The target is cytochrome B562 from Chromobacterium.

Target sequence: MIAPIFCFVLLHAPSARAGELKSVMKDMKAAMSGAMGSATLPEFTKQLERLRQDAQIASRLSYSGDAATYRQGMQDLQRNLEAAEREAKAGDLTAAKSALQLASRTKRRYHDLLN

Starting binder, a nanobody numbered sequentially from its first residue: QVQLVETGGGSVQAGDSLTLSCAASERDLNILMLGWYRQVPGKEREPVAALKISSGSTNYADSVEGRFTISRDNAKNTMYLRMSSLKPEDTAVYYCAAIAAGYSGDAYDYWGQGTQVTVSS

Here is the predicted structure of the unmutated complex.
Amino acid sequence: MIAPIFCFVLLHAPSARAGELKSVMKDMKAAMSGAMGSATLPEFTKQLERLRQDAQIASRLSYSGDAATYRQGMQDLQRNLEAAEREAKAGDLTAAKSALQLASRTKRRYHDLLN
Amino acid sequence: QVQLVETGGGSVQAGDSLTLSCAASERDLNILMLGWYRQVPGKEREPVAALKISSGSTNYADSVEGRFTISRDNAKNTMYLRMSSLKPEDTAVYYCAAIAAGYSGDAYDYWGQGTQVTVSS
Repeated sequence: MIAPIFCFVLLHAPSARAGELKSVMKDMKAAMSGAMGSATLPEFTKQLERLRQDAQIASRLSYSGDAATYRQGMQDLQRNLEAAEREAKAGDLTAAKSALQLASRTKRRYHDLLN
Repeated sequence: QVQLVETGGGSVQAGDSLTLSCAASERDLNILMLGWYRQVPGKEREPVAALKISSGSTNYADSVEGRFTISRDNAKNTMYLRMSSLKPEDTAVYYCAAIAAGYSGDAYDYWGQGTQVTVSS
């Protein structure tokens, strides 16, 4: 009785790793939405930095599925976010949001491939 | 090179509390995420808690949710794991770990040497 419960608890370790990635992905979604909904460059830049840091973390966490596709998706996402940052630093909120929309499409594309 | 050092381990009774500390060497670090892992001899190292530096958001393993709290003191460059309502099943070597910007590969770039926690019934 006790042994099966103890073994079952130990088998949750892989789920805890999935929990780390899930938490980061939820924050990425919130940051993406916040950036697209911002009215000013300071607001946009704050959310974009949050999103960039989350993408860096996500790229370092193990993915249980197709690791190669996942890694490529994270690399593409990071490149798109760099482009959005360049536009924001240039003072162009509209262009920064356009670049971020590309990142959103990239994220959606890889999500579909990984289903 | 970043060096992480865990302290605060020891032997306690079930139901007790214990706080672990993890100190980083004095370096300019772009740490993105900090974590605690634990390992029972003969078993794989398992995640316990994680803290994202920029947002402060946390994630916990199901087995410790509600009992353990990860936190950080920026001024002291120290991370903590406060463990309450300890159970014999929490007996393990506890490791702190960090993900830094600018690296690739495995999930965590730096690991501590570990500190033993023993919980007697």

Everything said here about structure and binding was computed, not measured.

### Trial 1: I99->R with A100->L

This trial made two swaps side by side in CDR3 of the binder: I99, a greasy branched residue, became arginine, and its small neighbor A100 became leucine. The pair came out behind the starting design in the prediction, so the starting design remained the incumbent.

The contacts can't say why. Neither the starting design nor the variant settled into a placement on the target that could be trusted, so no contact can be assigned to either residue, before or after. The chemistry did change a good deal, with a positive charge replacing an oily side chain and a bulkier residue next to it. Since the two swaps came together, neither can be blamed on its own.

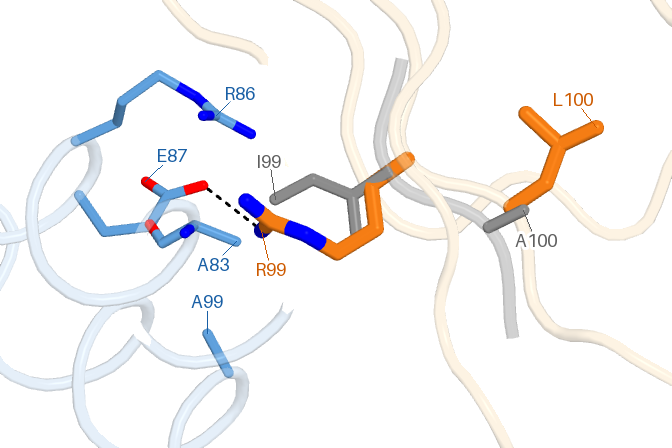
Close-up of I99->R and A100->L, with the old binder laid onto the new pose: old side chains gray, new ones orange, and target residues A83, R86, E87 and A99 blue. The close-ups each come from a single predicted structure, whose polar contacts are dashed; the text follows the consensus of the predictions, so the two can differ.

### Trial 2: D109->G

Here a single residue near the end of CDR3 changed: D109, which is negatively charged, became glycine, which has no side chain at all. Predicted affinity was about the same, and the incumbent stayed.

Losing a charge can matter a great deal if that charge has a partner on the target. No reliable partner could be named here, because the modelled placement was uncertain with either residue. The level result therefore says little about what an acid at 109 would do in a well-placed binder.

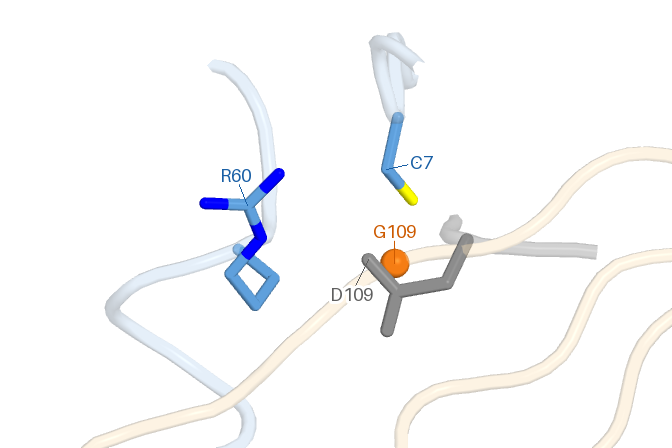
Close-up of D109->G, with target residues C7 and R60.

### Trial 3: A101->W

A101, a small residue in the middle of CDR3, became tryptophan, the largest aromatic side chain. The prediction put the variant level with the incumbent, which was kept.

Tryptophan offers a broad surface for packing, but only if the loop holds it against something. With no dependable placement before or after the swap, there was no sign that it found such a spot, and no contact to explain the tie.

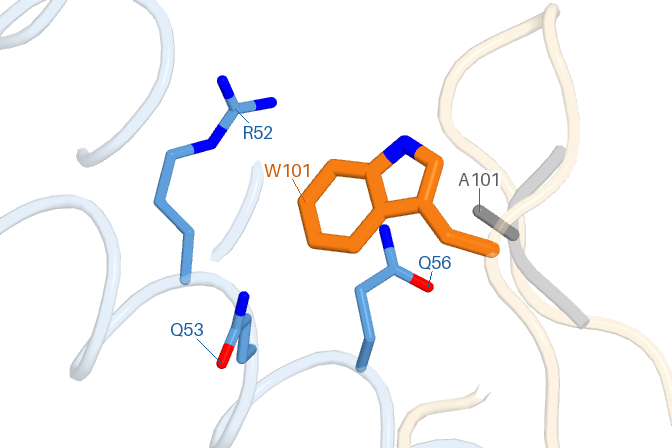
Close-up of A101->W, with target residues R52, Q53 and Q56.

### Trial 4: A101->Q with D109->W

Two CDR3 positions changed together: A101 became glutamine, which is longer and polar, and D109 became tryptophan, trading a negative charge for a large aromatic ring. Predicted affinity was lower, and the incumbent stayed.

Again the model gave no trustworthy placement for either version, so the contacts leave the drop unexplained. Glycine at 109 had cost nothing noticeable, which suggests that losing the acid was not the whole story. The bulk of tryptophan, the glutamine, or the two combined could each be involved.

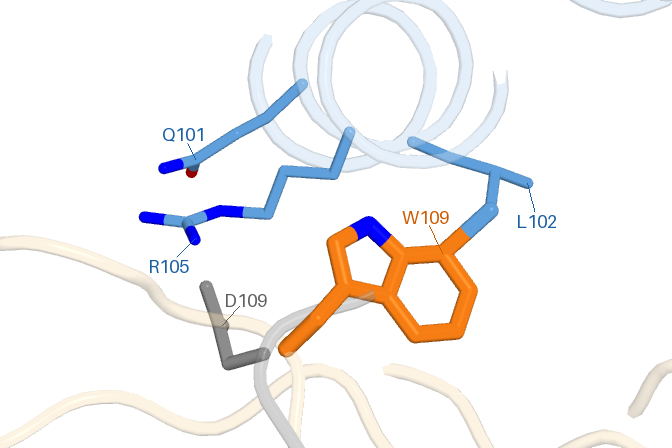
Close-up of D109->W, with the old binder laid onto the new pose and target residues Q101, L102 and R105.

### Trial 5: A107->G

A107, late in CDR3, became glycine, a swap that removes only a methyl group. The variant came out ahead in the prediction and became the new incumbent.

The earlier alanine had no reliable contacts to compare. With glycine, the binder took up a confident modelled placement, and G107 made backbone hydrogen bonds to the target's R60, one of them between the two backbones. A likely reason is size: with no side chain in the way, the loop's backbone may come closer to the target. From this trial on, most swaps can be read through their contacts.

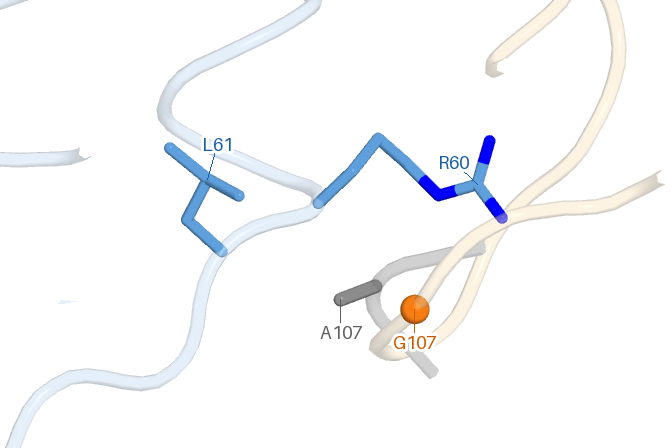
Close-up of A107->G, with target residues R60 and L61.

### Trial 6: L32->H

L32 sits in CDR1. In the incumbent its oily side chain lay against the target's Q53, Q56 and I57, neighbors on a helix. The swap made it histidine, a polar ring. Predicted affinity was far lower, and the incumbent stayed.

The variant lost its confident placement altogether, so there are no new contacts to set against the old ones. The probable reason is polarity: histidine is a poorer match than leucine for a patch that includes the greasy I57.

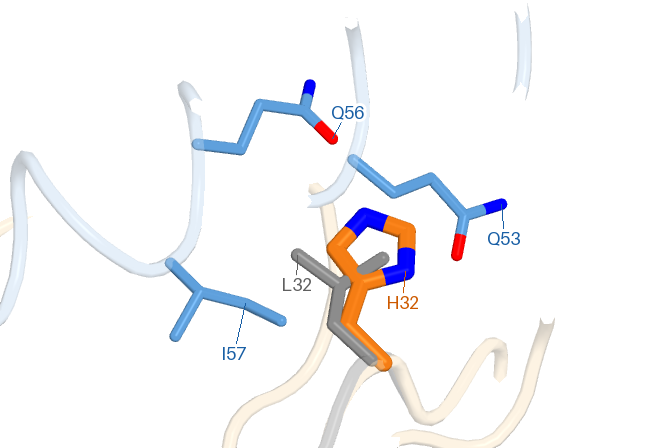
Close-up of L32->H, with the variant laid onto the earlier design's pose and target residues Q53, Q56 and I57.

### Trial 7: N59->V

N59, at the end of CDR2, rested against the target's S23. The swap replaced this polar side chain with valine, which is compact and nonpolar. The result was a tie in predicted affinity, and the incumbent was kept.

V59 still touched target S23 and reached E20 as well. Nearby, the binder's A50 also came up against E20, while S54 let go of target Q53. Those small gains and the loss may have roughly cancelled. Nothing in this result suggests that the spot depends on asparagine's polar group.

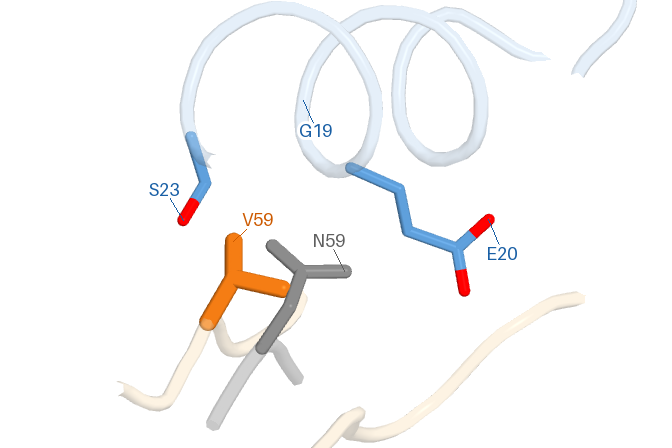
Close-up of N59->V, with target residues G19, E20 and S23.

### Trial 8: S54->L

S54, in the middle of CDR2, touched only Q53 on the target. The swap put leucine there, exchanging a small polar side chain for a larger oily one. Predicted affinity was higher, and the variant became the incumbent.

L54 kept the contact with target Q53 and added E49 and R50. Size is the likely reason: leucine can cover more of this stretch of helix than serine. These target residues are charged or polar, but the longer parts of their side chains still offer carbon for a greasy residue to lie against.

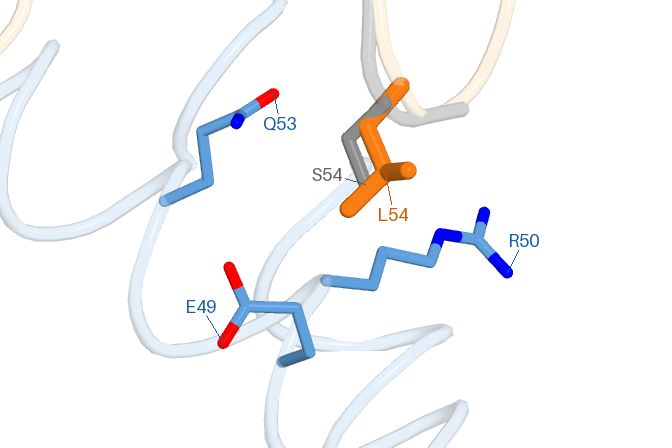
Close-up of S54->L, with target residues E49, R50 and Q53.

### Trial 9: T58->Q

T58, also in CDR2, sat at the margin of the interface, with only a faint contact to the target's S23. Glutamine, longer and still polar, took its place. The prediction hardly moved, and the incumbent stayed.

Q58 had the same faint contact with target S23 as the threonine before it. The extra length found nothing new to hold, which fits a position that contributes little.

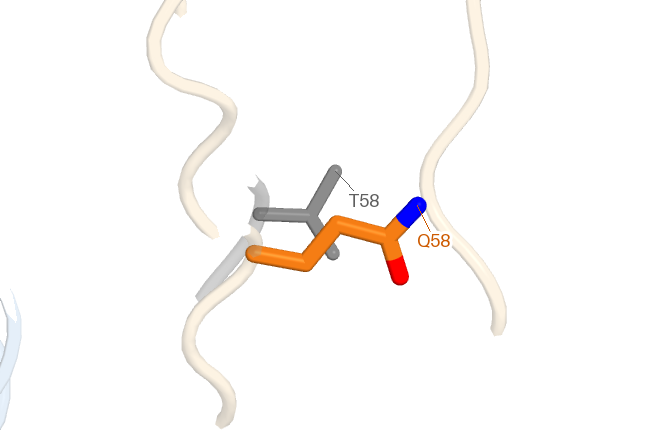
Close-up of T58->Q, with no target residue close enough to be drawn.

### Trial 10: I99->W with D109->E

Both swaps fell in CDR3, and both residues met the target's R60 in the incumbent: I99 lay against it, and D109 formed a salt bridge with it. Isoleucine became tryptophan, and aspartate became glutamate, which keeps the negative charge on a longer side chain. The pair came out far behind in the prediction, and the incumbent stayed.

The confident placement was lost, and both contacts with it. Since glutamate could in principle still pair with an arginine, charge alone doesn't account for the fall. The added size at one or both positions may have crowded the loop, but the trial can't separate the two.

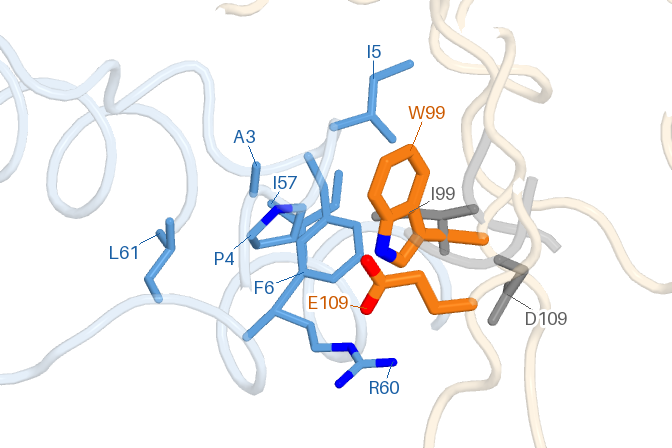
Close-up of I99->W and D109->E, with target residues A3, P4, I5, F6, I57, R60 and L61.

### Trial 11: L32->V

This swap returned to L32 in CDR1, which still lay against target Q53, Q56 and I57. Valine is just as nonpolar but shorter. Predicted affinity was lower, though the drop was not described as a large one, and the incumbent stayed.

V32 kept its contacts with Q53 and I57 but no longer reached Q56. The likely reason is the shorter side chain, which fills less of the space than leucine does.

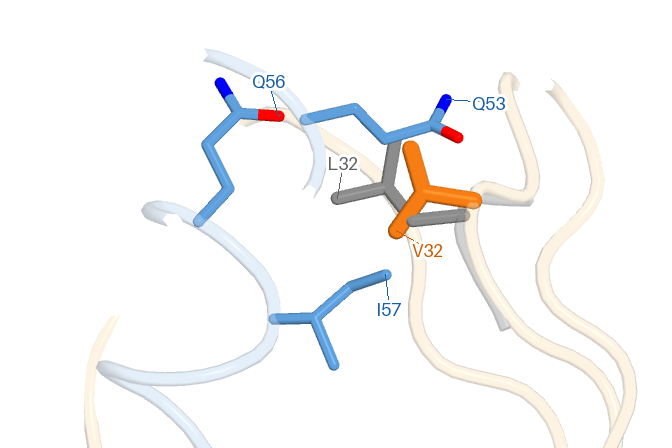
Close-up of L32->V, with target residues Q53, Q56 and I57.

### Trial 12: K52->L

K52, in CDR2, made a hydrogen bond to the target's S23 and lay against I57. The swap replaced this long, positively charged side chain with leucine. The variant came out ahead in the prediction and became the incumbent.

Both old contacts went, and L52 settled against target V24 and D27 instead. Around it, the binder's M33 gained contact with E20, and S55 and S57 each gained a hydrogen bond to D27. An oily side chain probably suits a place beside V24 better than a charged one. The new hydrogen bonds from its neighbors may have helped too.

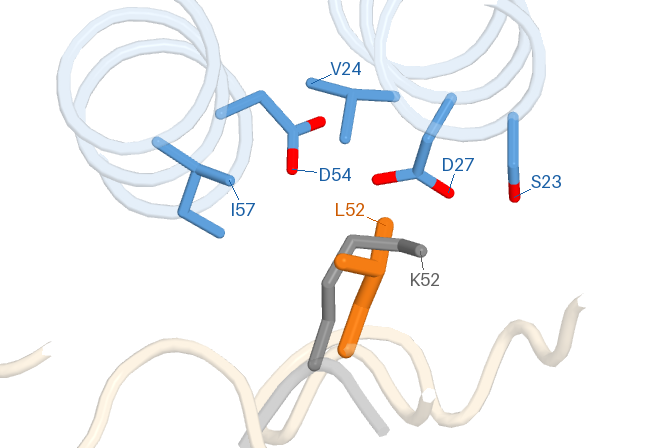
Close-up of K52->L, with target residues S23, V24, D27, D54 and I57.

### Trial 13: L52->D with G107->D

This trial put an aspartate at each of two distant positions: L52 in CDR2, lying against target V24 and D27, and G107 in CDR3, whose backbone was hydrogen-bonded to R60. Predicted affinity was far lower, and the incumbent stayed.

No confident placement survived, so the old contacts at both sites were gone. At 52, an acid would bring a negative charge toward the target's own D27, a plausible source of repulsion. At 107, glycine's lack of a side chain was given up. The swaps came together, so how much each cost is unknown.

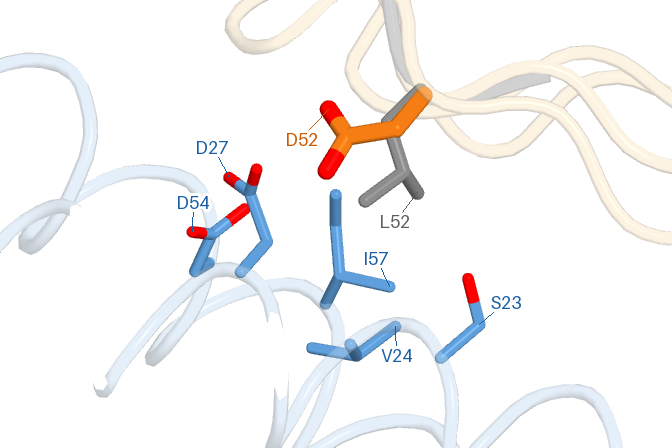
Close-up of L52->D, with the variant laid onto the earlier design's pose and target residues S23, V24, D27, D54 and I57.

### Trial 14: Y103->H

Y103, in CDR3, only grazed the target's R60. Histidine, a smaller and more polar ring, replaced it. Predicted affinity stayed about the same, and so did the incumbent.

H103 grazed R60 much as the tyrosine had. Elsewhere in the loop, the binder's D106 picked up a hydrogen bond to target S62, but that brought no visible gain in the prediction. With so little contact from the side chain at 103, a tie is unsurprising.

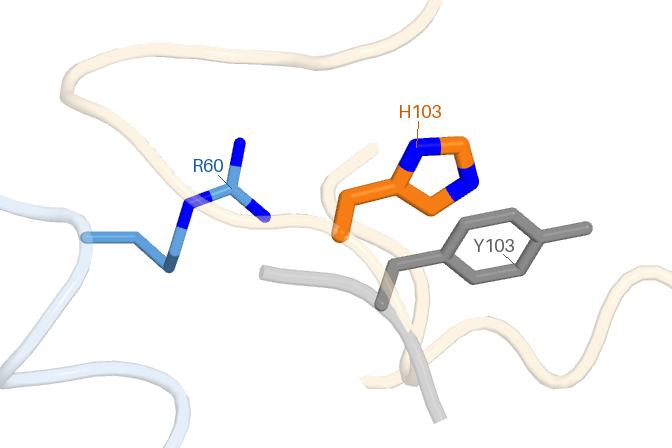
Close-up of Y103->H, with target residue R60.

### Trial 15: Y108->Q

Y108, near the end of CDR3, made a hydrogen bond to the target's E20. Glutamine took its place: still able to hydrogen-bond, but without the aromatic ring. The variant came out far behind in the prediction, and the incumbent stayed.

Q108 lost E20 and only skimmed R60, while the whole binder shifted on the target. Some contacts appeared: I99 against I57, D109 against R60, and a backbone hydrogen bond from G107 to S59. Others vanished, with L54 leaving E49 and Q53, and S55 leaving R50. The loss of tyrosine's large ring is the likeliest cause, since a polar group alone did not hold the arrangement.

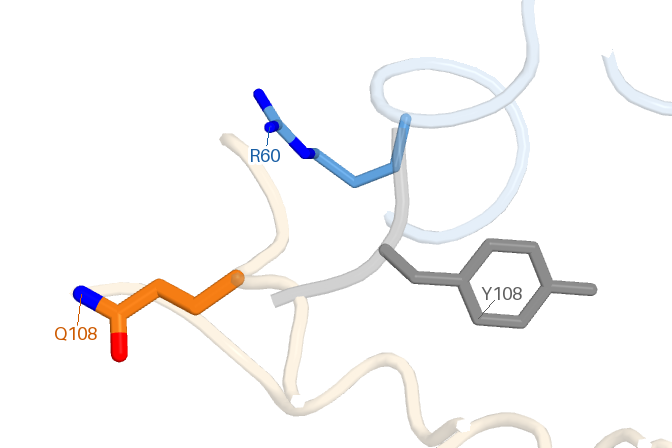
Close-up of Y108->Q, with the old binder laid onto the new pose and target residue R60.

### Trial 16: L32->I

L32 in CDR1 became isoleucine, which has the same number of carbons in a different branching pattern. Predicted affinity was about the same, and the incumbent was kept.

I32 touched the same three target residues as leucine had: Q53, Q56 and I57. Equal size and equal greasiness probably explain the tie.

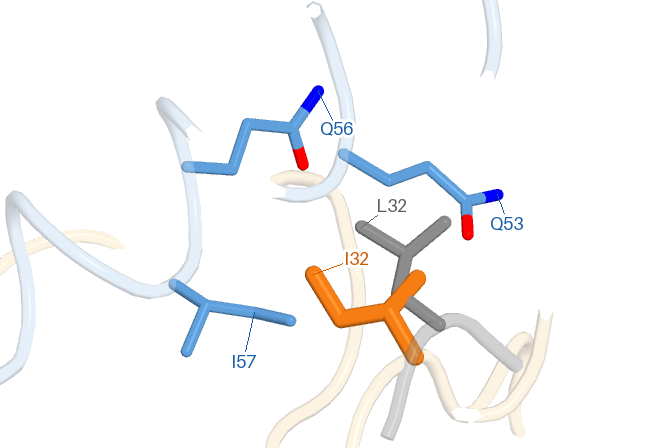
Close-up of L32->I, with target residues Q53, Q56 and I57.

### Trial 17: L54->W with S55->D

Two neighbors in CDR2 changed. L54, lying against target E49, R50 and Q53, became tryptophan, and S55, which hydrogen-bonded to D27 and touched R50, became aspartate. Predicted affinity was lower, and the incumbent stayed.

W54 kept R50 and Q53 but exchanged E49 for K46. D55 lost the hydrogen bond and left its negative charge close to the target's D27, where repulsion is the likely problem. The binder's L52 also lost V24, and S57 lost its hydrogen bond to D27. N59 moved from S23 to E20, and Y108 came to rest against E20, but these gains did not make up the difference. The tryptophan's share can't be isolated.

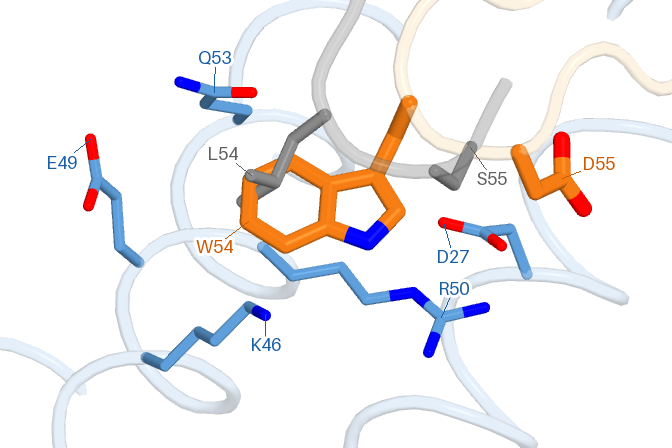
Close-up of L54->W and S55->D, with target residues D27, K46, E49, R50 and Q53.

### Trial 18: S57->R with I99->L

One swap fell in CDR2 and one in CDR3. S57, hydrogen-bonded to the target's D27, became arginine, and I99, lying against R60, became leucine. The pair came out ahead in the prediction and became the incumbent.

R57 formed a salt bridge with D27 and lay against S23, K26 and D27, though its positive charge also sat close to the target's R50. L99 kept the contact with R60. In CDR3, the backbones of A100 and Y103 gained hydrogen bonds to R60, and D106 gained one to S62. The opposite charges of R57 and D27 are a plausible reason for the gain, but leucine at 99 may have contributed.

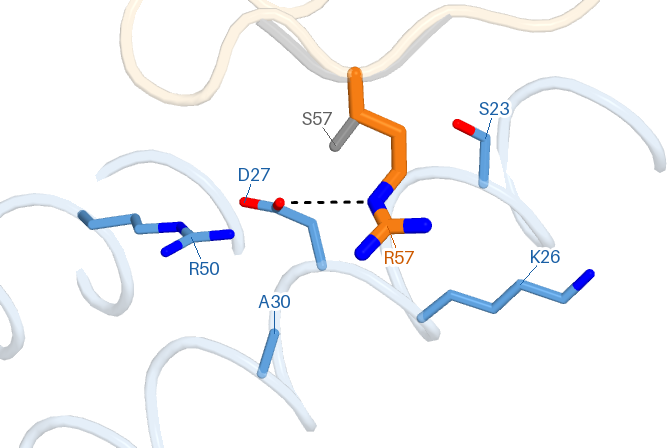
Close-up of S57->R, with the old binder laid onto the new pose and target residues S23, K26, D27, A30 and R50.

### The best design

The last incumbent was the overall best, far ahead of the starting design in the prediction and with a confident modelled interface. It carries K52->L, S54->L, S57->R, I99->L and A107->G.

Final binder: QVQLVETGGGSVQAGDSLTLSCAASERDLNILMLGWYRQVPGKEREPVAALLILSGRTNYADSVEGRFTISRDNAKNTMYLRMSSLKPEDTAVYYCAALAAGYSGDGYDYWGQGTQVTVSS

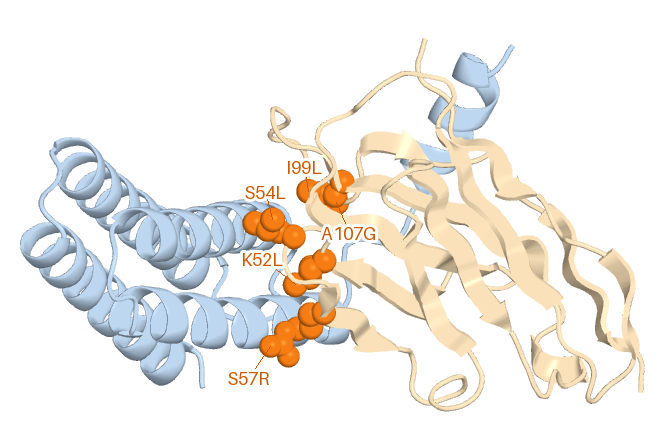
The whole final complex, with the target pale blue, the binder pale orange, and the side chains that differ from the start shown as orange spheres.

### What this target wants from a binder

The predictions favor a binder that lays oily CDR1 and CDR2 side chains along the target's helices and wraps CDR3 around R60.

Position 32 is the best tested. It wants a nonpolar side chain the size of leucine or isoleucine against Q53, Q56 and I57; valine fell behind, and histidine fell far behind. Leucine is also favored at 52, beside V24 and D27, and at 54, across E49, R50 and Q53. Tryptophan at 54 was tried only alongside an acid at 55, so it remains an open question.

Around D27, the predictions favor a hydrogen-bonding serine at 55 and a positive charge at 57, although the arginine there was tried only together with leucine at 99. Acids facing D27 look risky, but both cases, at 52 and 55, came with a second swap.

In CDR3, position 107 favors glycine, whose backbone bonds to R60. Position 108 wants tyrosine, which meets E20; glutamine was a poor substitute. Position 99 appears to suit a medium-sized oily residue against R60, as arginine and tryptophan both fell behind, each with a partner swap. D109 forms a salt bridge with R60 and seems worth keeping, but its value was never isolated once the placement was confident.

Positions 58, 59 and 103 tolerated the single swaps tried, so they are reasonable places to adjust other properties.